Mutating an antibody Fv against a fibrinogen C-terminal domain

The surface this antibody covered was mostly loops, with a few helical residues among them. It mixed aromatic rings, exposed glycine backbone and acidic side chains, and belonged to a fibrinogen C-terminal domain-containing protein from Neoheterodontei, possibly one domain of a longer chain.

Target sequence: MTTDGGGWTVFQRRVNGSVDFYQVFSSYEHGFGSVRGEFWLGLKYIYAMTFNVQSELRIDLMAADGTMAYEVFPNFNLSASPSYTLHADSGHGTAGDSLQDSRGYPFSTYDREVNGFLCAKHDHGGWWYNGCTYANLNGQYQTPGTEIGIDSYGIYYSSFLQTNQALKETKLMFRRI

Starting Fv: VH: DVQLQESGPSLVKPSQTLSLTCSVTGDSISRKYWSWIRKFPGNRLEYMGYVFTPENIGYNPSLKSRISITRDTSKNQYYLDLNSVTTEDTATYYCANAQLQYWGQGTLVTVSA VL: DIVLTQSPATLSVTPGNSVSLSCRASQSISNYLHWYQQKSHESPRLLIKYASTLMSGIPSRFSGSGSGTDFTLSINSVETEDFGMYFCQQALQQPLTFGGGTKLEIK

Predicted structure:
């Protein structure tokens, strides 16, 4: 469970909405934001660091009331450019597995939609969308606890809290195992 | 697992409206795309269109003036209306999720006087 | 619309032999192609997504290959349960489109 044991590489953080995550594909490929605050590391770096190395993905979440949860996904990696398809096994932890629809699907941004749908435009982010998603961790940062409606592009993780409320904090990270 | 079930009439007269319901279980229809597909005699498949919200729908151009796809999130159902049908609309109608992985069992609709 | 052309229209095979089914797209669709099996009185069953990714629960004798405009579904050692229709489907852009199908039948 713990982040103890070291070796975690954080590739995404949301905490206050200081960085706009509604970005083009090239930004998601190369990274944006500040590693001391909100940021996205970059798909090309995630790919390179997980290439031919057995890794695991960890997602840490915080709800508006401060409740925390996590999920760990074994065998994490990405396909090469241009798809950067998400690969991971089923998750385990306290947050539940909200990546089941994203596994095996390419990364989408609003200037580079895939699957014949406009998921990135609708969910206002960049993700492995698939008609569209159970998790929108790169969505628009909203006041924590705001109800995520049908037309909302907020930050959510559907198996956690099941109330469809905007999250306060997110952190995505991987490590070699 | 997601399950889909079509329901509606099996016989419709020409010039009338074909109306079908898809009932979804095992997943919420909110914040996802949902599709209608039909299969003609002779095994030709046609993607008819999708619904996400009332403001975010898409129809096959071949059907644009006749088709309406709507939904009711409180019932976890979505609907197909096809206006002014002819015998050429005789087909098996399927509902399916966005990636066309989960399909209903299909319902044959015959258009006949 | 992106047109998908499947060949052959009918493929007769003795169980135990291997076959290949072809799907050609009218323009490049990268790897955004899916393969379906449909048996009589059943709904379509997704076999392979994104040209080559085998769906969970599909026997390993099924495989897919190709990119761009030319795609192949292969079945090693056909079993009696494999007979039926096979469709390809492009997932690049709306409207989604299907190939005309290949009927796999016993020789």
């Amino acid at each position: 469970m713990t982040t103890d044991g070291g070796g975690w590489t954080v590739f995404q953080r949301r905490v206050n909405g200081s960085v706009d995550f509604y970005q083009v594909f090239s930004s998601y490929e190369h990274g944006f934001g500040s590693v001391r605050g909100e940021f996205w590391l970059g798909l090309k770096y995630i790919y390179a660091m997980t290439f031919n190395v057995q890794s695991e993905l960890r997602i840490d979440l915080m709800a508006a009331d401060g409740t925390m949860a996590y999920e760990v996904f074994p065998n994490f990696n990405l396909s090469a450019s241009p798809s950067y398809t998400l690969h991971a096994d089923s998750g385990h932890g306290t947050a539940g597995d909200s990546l089941q629809d994203s596994r095996g699907y390419p990364f989408s941004t609003y200037d580079r939609e895939v699957n014949g749908f406009l998921c990135a435009k609708h969910d206002h982010g960049g993700w492995w969308y698939n008609g569209c998603t159970y998790a929108n961790l790169n969505g628009q940062y909203q006041t924590p606890g705001t109800e995520i409606g049908i037309d909302s592009y907020g930050i959510y993780y559907s198996s956690f809290l099941q109330t469809n409320q905007a999250l306060k904090e997110t952190k995505l990270m991987f490590r070699r195992i | 697992d997601v399950q889909l079930q079509e329901s509606g009439p099996s016989l419709v007269k020409p010039s009338q409206t074909l109306s079908l319901t898809c009932s979804v279980t095992g997943d919420s229809i909110s914040r996802k795309y949902w599709s209608w597909i039909r299969k003609f005699p002779g095994n030709r498949l046609e993607y008819m269109g999708y619904v996400f919200t009332p403001e975010n729908i898409g129809y096959n151009p071949s059907l644009k003036s006749r088709i309406s796809i709507t939904r009711d999130t409180s019932k976890n159902q979505y609907y197909l209306d096809l206006n002014s049908v002819t015998t050429e609309d005789t087909a098996t109608y399927y509902c399916a999720n966005a990636q066309l992985q989960y399909w209903g069992q299909g319902t044959l609709v015959t258009v006949s006087a | 619309d992106i047109v998908l052309t499947q060949s052959p229209a009918t493929l007769s095979v003795t169980p135990g032999n291997s076959v290949s089914l072809s799907c050609r797209a009218s323009q490049s669709i990268s790897n955004y192609l899916h393969w379906y099996q449909q048996k009589s009185h059943e709904s379509p069953r997704l076999l392979i997504k994104y040209a080559s990714t085998l769906m969970s629960g599909i026997p390993s004798r099924f495989s897919g290959s190709g990119s761009g405009t030319d795609f192949t579904l292969s079945i090693n050692s056909v079993e009696t349960e494999d007979f039926g229709m096979y469709f390809c489907q492009q997932a690049l852009q709306q409207p989604l489109t299907f190939g005309g199908g290949t009927k796999l039948e016993i020789k």

Every structure and binding outcome here came from computation, not experiment. H: and L: mark the antibody's heavy and light chains, each numbered sequentially, and residues without a prefix are the target's. Each step was compared with the incumbent, the best design up to that point.

Step 1. Here's what H:Y50→G did to this binder: it lowered predicted affinity. The CDR-H2 tyrosine had rested against F117, and glycine left no side chain to meet that ring. The variant could not be placed reliably, so lost packing was only a likely explanation.

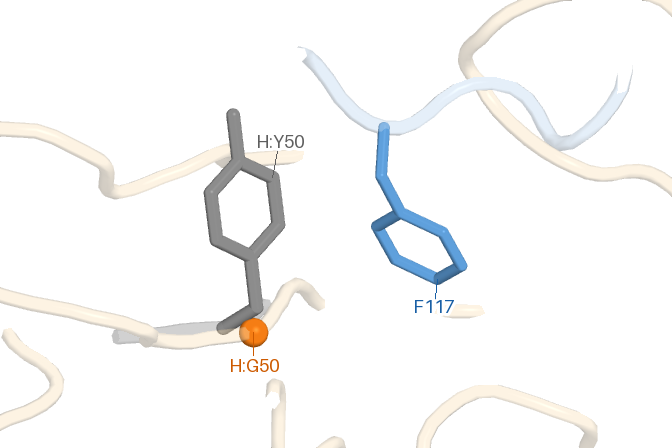
H:Y50→G beside F117, with the old side chain in gray, the new residue in orange and the target in blue. The close-ups each come from a single predicted structure, whose polar contacts are dashed; the description keeps to bonds found in a majority of the models.

Step 2. So here's the deal with the H:Y33→W plus L:A91→F variant: it was predicted to bind worse. H:Y33 in CDR-H1 had packed against F117, C119, G131 and C132, while L:A91 in CDR-L3 made backbone hydrogen bonds with N115 and G116. Enlarging residues so close to the target may have crowded the interface, but no trustworthy pose emerged and neither mutation could be singled out.

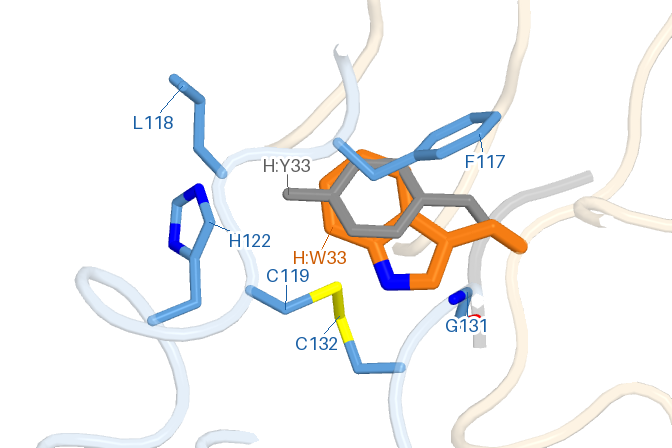
H:Y33→W near F117, C119, G131 and C132.

Step 3. Where H:Q99→N and L:L96→F were made, predicted affinity climbed. In CDR-H3, the shorter amide kept its contact with N130 and added packing and a hydrogen bond to Y105. In CDR-L3, leucine had only grazed G116, whereas phenylalanine lay against both G116 and F117. Together these apparently outweighed the loss of light-chain hydrogen bonds to N115, and the pair entered the incumbent.

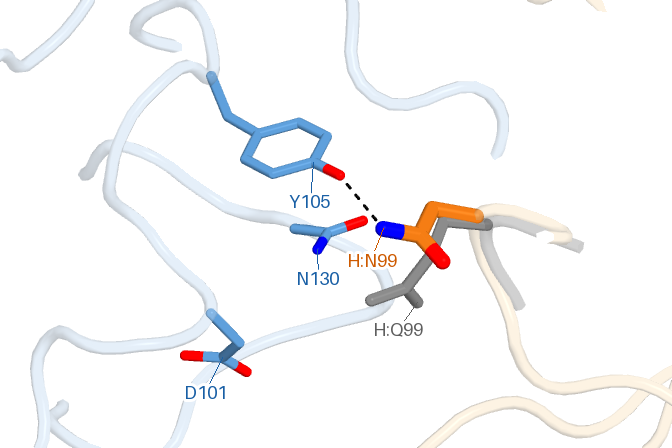
H:Q99→N with D101, Y105 and N130.

Step 4. Following H:Y33→F and H:A98→S, predicted binding was sharply reduced. Phenylalanine lacked the hydroxyl of H:Y33, which by then hydrogen-bonded to H122. Serine put a polar group where H:A98, in CDR-H3, had packed on F117 and G131. Either could have hurt, and the pose was too uncertain to say more.

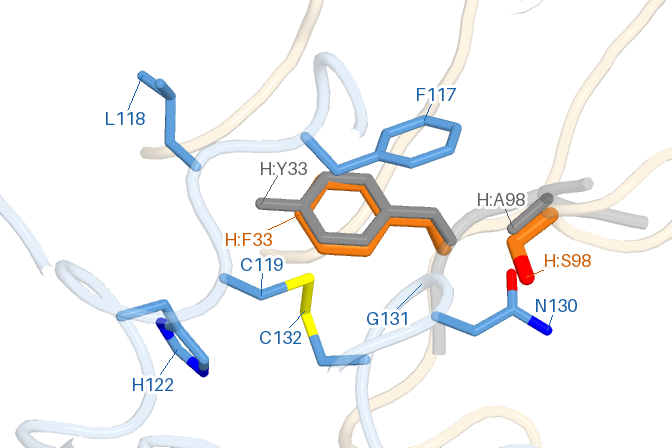
H:Y33→F and H:A98→S around F117, H122 and G131.

Step 5. With H:Y50→L and L:Y50→F swapped in, the design was expected to bind much like the incumbent. Leucine still packed on F117, suggesting that a nonaromatic hydrophobe could serve there. In CDR-L2, phenylalanine kept the tyrosine's contacts with Y105 and P106 and also touched N115, though L:Q94 lost its hydrogen bond to G116. Neither mutation was kept.

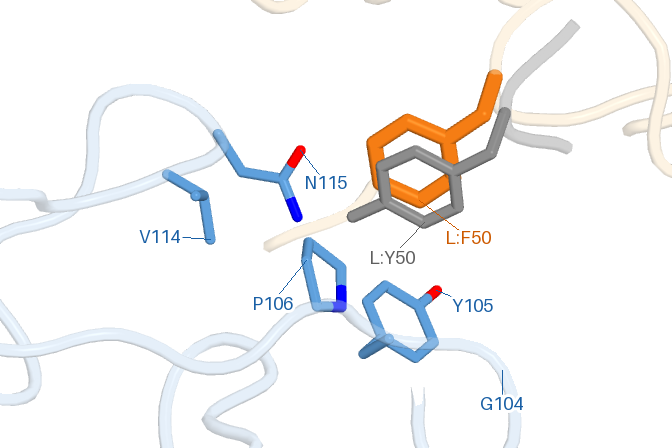
L:Y50→F beside Y105, P106 and N115.

Step 6. Here's what L:K49→E did: it lowered predicted affinity. This framework lysine had hydrogen-bonded to the R103 backbone and packed on G104 and Y105. Glutamate touched only Y105, albeit with a hydrogen bond. A carboxylate cannot donate to a backbone carbonyl as lysine can, and the shorter reach may also have mattered.

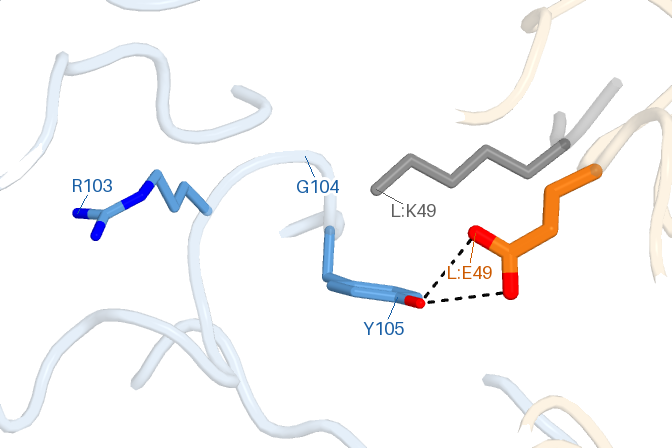
L:K49→E alongside R103, G104 and Y105.

Step 7. The deal with the H:Y33→A variant was that it bound better in the model. Alanine gave up C119, C132 and the H122 hydrogen bond, but kept the packing on F117 and G131 and the backbone hydrogen bond to G131. Meanwhile, H:K32 gained G131 and a hydrogen bond to the N130 backbone, and H:F52 reached C132. Removing the ring seemed to let its neighbors settle closer. This became the incumbent.

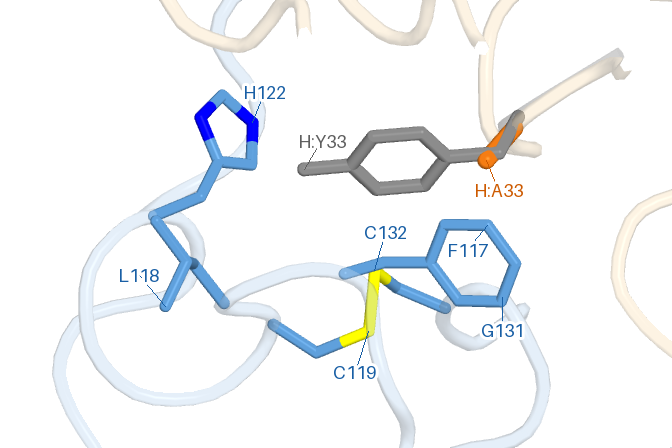
H:Y33→A facing F117, H122, G131 and C132.

Step 8. Where H:D27→N was made, predicted affinity rose. The CDR-H1 aspartate had packed on Y134 and hydrogen-bonded to it, yet asparagine hardly met that ring, so the local contacts did not explain the gain. Elsewhere, the framework residue H:R71 formed a salt bridge with D151. Shedding a negative charge may have suited a site bearing D101 and D151. The mutation was carried forward.

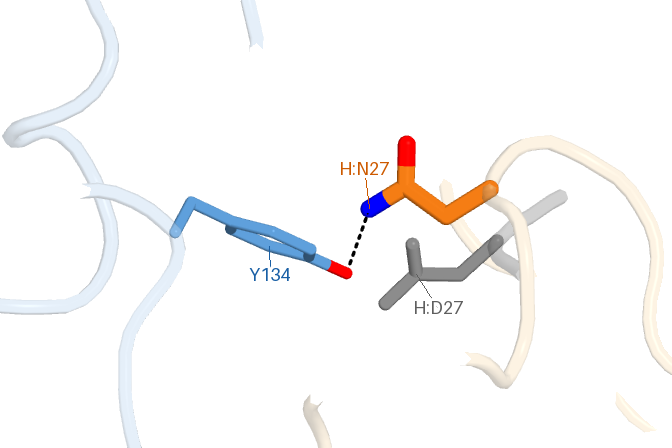
H:D27→N next to Y134.

Step 9. Following H:N56→K, modelled binding was greatly reduced. The CDR-H2 asparagine had hydrogen-bonded to the F117 backbone, while the longer lysine went instead to H122, packing on it and bonding to its backbone. H:T53 lost H122, H:S30 lost I150, and the H:R71 salt bridge broke, suggesting that the new partner came at the cost of the surrounding fit.

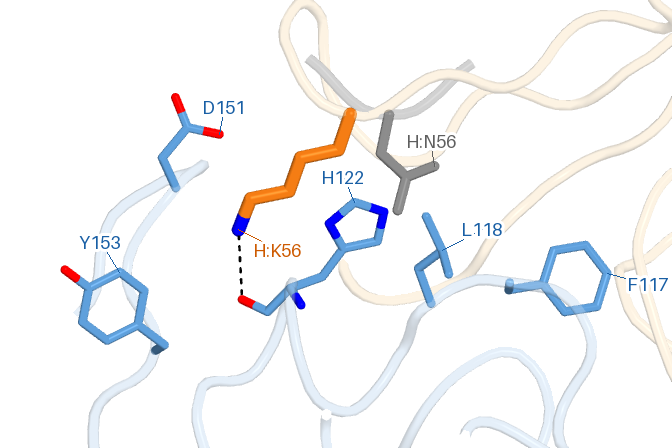
H:N56→K among F117, H122 and D151.

Step 10. Swapping in L:Q94→F gave a weaker predicted binder. The CDR-L3 glutamine had hydrogen-bonded to the G116 backbone. Phenylalanine has no polar group to do that, and it only brushed G116, so a bond was apparently lost with little packing in return.

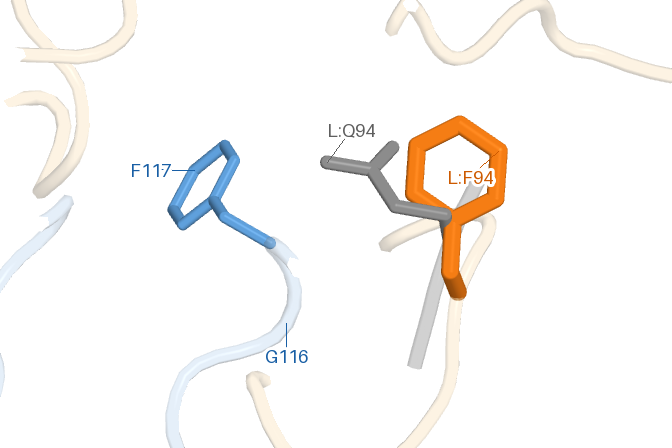
L:Q94→F near G116 and F117.

Step 11. Here's what H:T53→S did to the binder: it lowered computed affinity. Threonine in CDR-H2 had packed against H122 and D151, whereas serine scarcely reached D151 and left H122. Both carry a hydroxyl, so threonine's extra methyl probably supplied the fit.

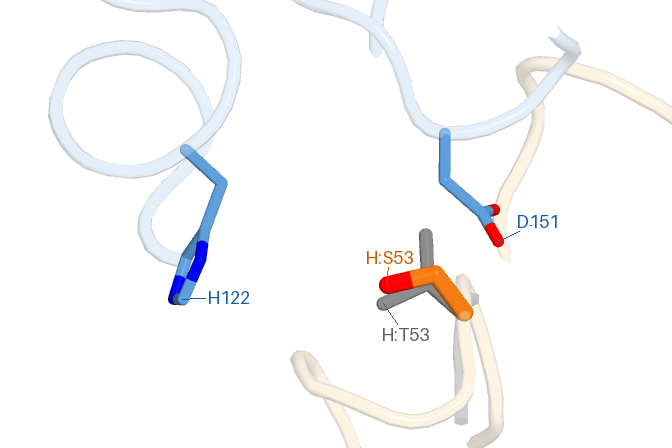
H:T53→S with H122 and D151.

Step 12. As for the H:N99→Q variant, it was predicted to bind worse. Restoring the original glutamine kept packing on Y105 but lost the hydrogen bond to it and the contact with N130. One extra methylene seemed to misplace the amide. This supported a real contribution from asparagine in step 3, though L:F96 remained untested alone.

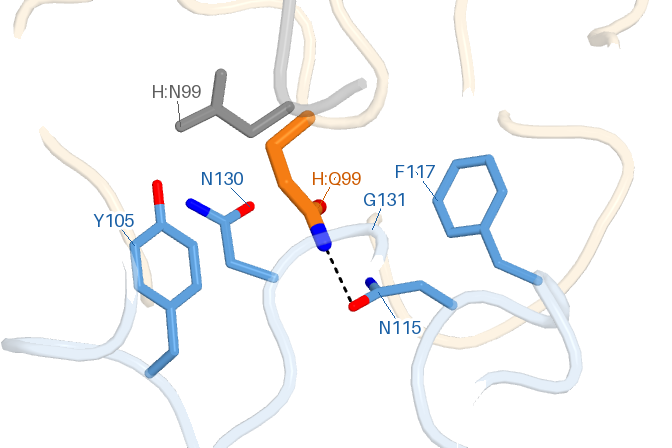
H:N99→Q near Y105 and N130.

Step 13. Where H:F52→M was made, predicted affinity slipped. Both side chains packed on H122 and C132 from CDR-H2, so the contacts offered no explanation. A flat, rigid ring may simply have fitted against histidine better than a flexible chain did.

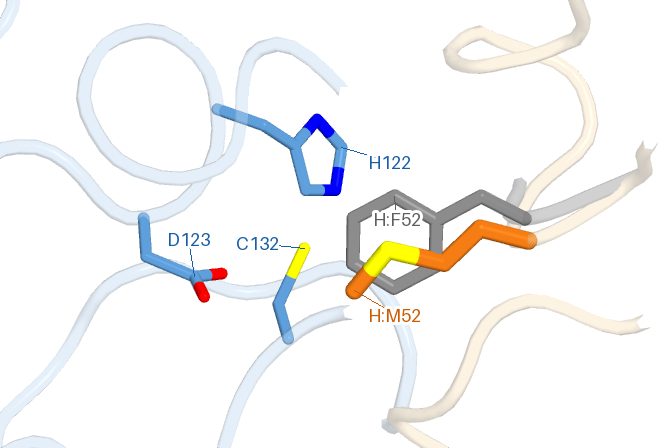
H:F52→M beside H122, D123 and C132.

Step 14. Following L:K49→V, predicted binding was reduced. Lysine was packing on G104 in this incumbent, while the short, branched valine made only glancing contact with Y105. Taken with the glutamate result, this suggested that the position needed length, positive charge or both.

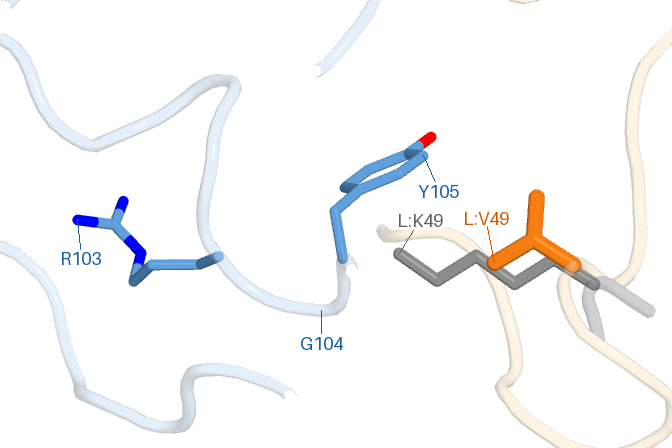
L:K49→V alongside R103, G104 and Y105.

Step 15. With H:S30→L swapped in, predicted binding ended up about level with the incumbent's. Both residues packed on I150 from CDR-H1. H:N27 gained Y134 and H:R31 gained I148 and S152, but H:F52 and H:T53 lost H122, and H:R71 lost its salt bridge. The gains and losses seemed to cancel, and serine stayed.

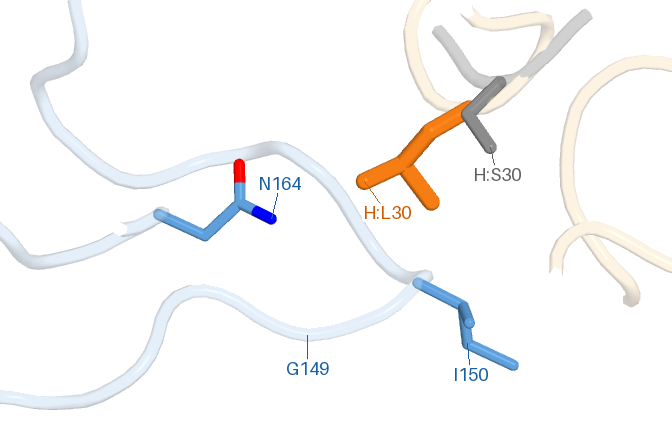
H:S30→L near G149, I150 and N164.

Step 16. Here's what H:Y50→G did when tried on this later incumbent: it lowered predicted affinity steeply. Glycine made almost no contact with F117, and L:F96 lost that ring too. New contacts from H:N99 to N130 and from L:Y32 to P106 did not compensate. Since leucine had been tolerated in step 5, hydrophobic bulk looked like the requirement.

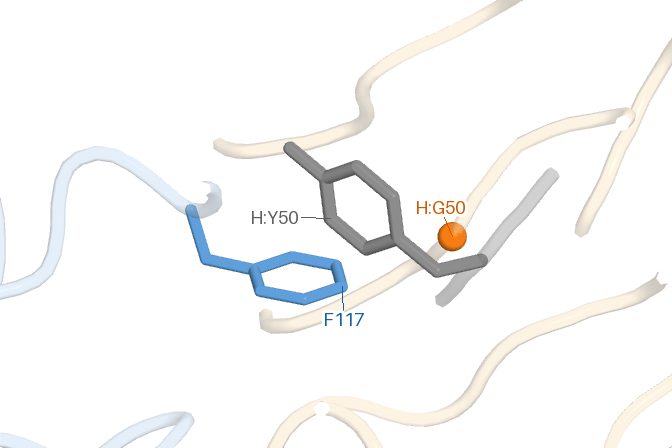
H:Y50→G opposite F117.

Step 17. And the deal with the H:N27→S plus H:T53→S variant: it was expected to bind worse. H:S27 made a hydrogen bond to Y134, which asparagine had hardly touched, but H:S53 only skimmed H122 and D151, where threonine had packed. H:T53→S had already hurt alone, making it the likelier cause, and the effect of H:S27 stayed unresolved.

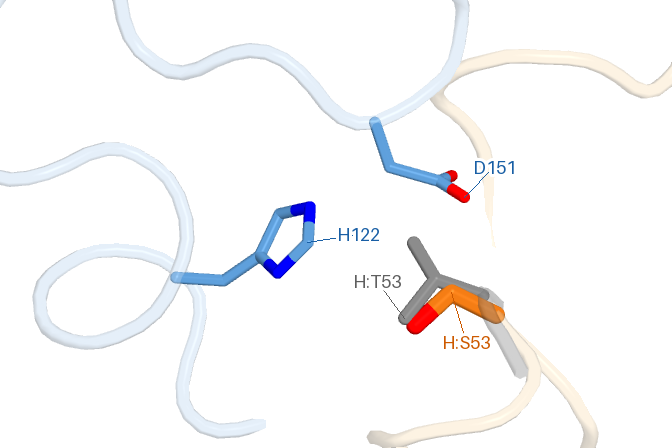
H:T53→S near H122 and D151.

The best design overall was the one from step 8, carrying H:D27→N, H:Y33→A, H:Q99→N and L:L96→F. It was predicted to bind far better than the starting Fv, with a confidently modelled interface.

Final Fv: VH: DVQLQESGPSLVKPSQTLSLTCSVTGNSISRKAWSWIRKFPGNRLEYMGYVFTPENIGYNPSLKSRISITRDTSKNQYYLDLNSVTTEDTATYYCANANLQYWGQGTLVTVSA VL: DIVLTQSPATLSVTPGNSVSLSCRASQSISNYLHWYQQKSHESPRLLIKYASTLMSGIPSRFSGSGSGTDFTLSINSVETEDFGMYFCQQALQQPFTFGGGTKLEIK

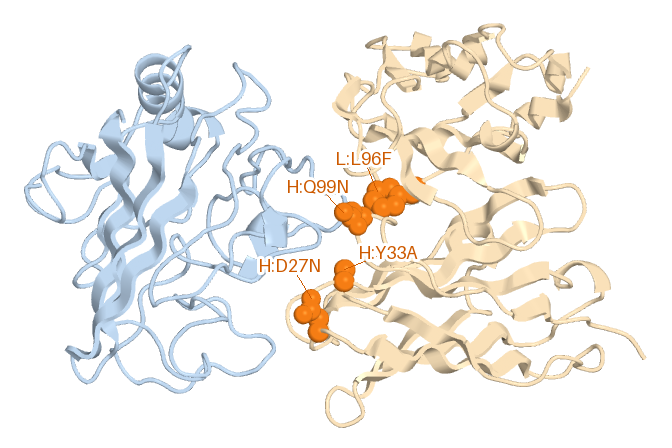
The final complex, with the target in pale blue, the binder in pale orange and the side chains changed from the start as orange spheres.

So what did this target want? The predictions favored enclosing F117, with a bulky hydrophobe at H:50, the ring of L:F96, and alanines at H:33 and H:98. The small residue at H:33 kept its backbone bond to G131 and apparently left room for its neighbors. Around H122, phenylalanine did better than methionine at H:52, and threonine better than serine at H:53.

At polar positions, the predictions favored side chains of the right reach: asparagine at H:99 for Y105 and N130, asparagine at H:56 and glutamine at L:94 for the F117 and G116 backbone, and lysine at L:49 by G104. H:K32 and H:R71 paired with D101 and D151 in the final model, though neither was mutated, and neutral asparagine beat aspartate at H:27.

The changes to avoid, by these predictions, were above all glycine at H:50 and lysine at H:56, followed by glutamate or valine at L:49 and phenylalanine at L:94. Both pairs that put a different aromatic ring at H:33 also fared poorly, though their partner mutations may have shared the blame.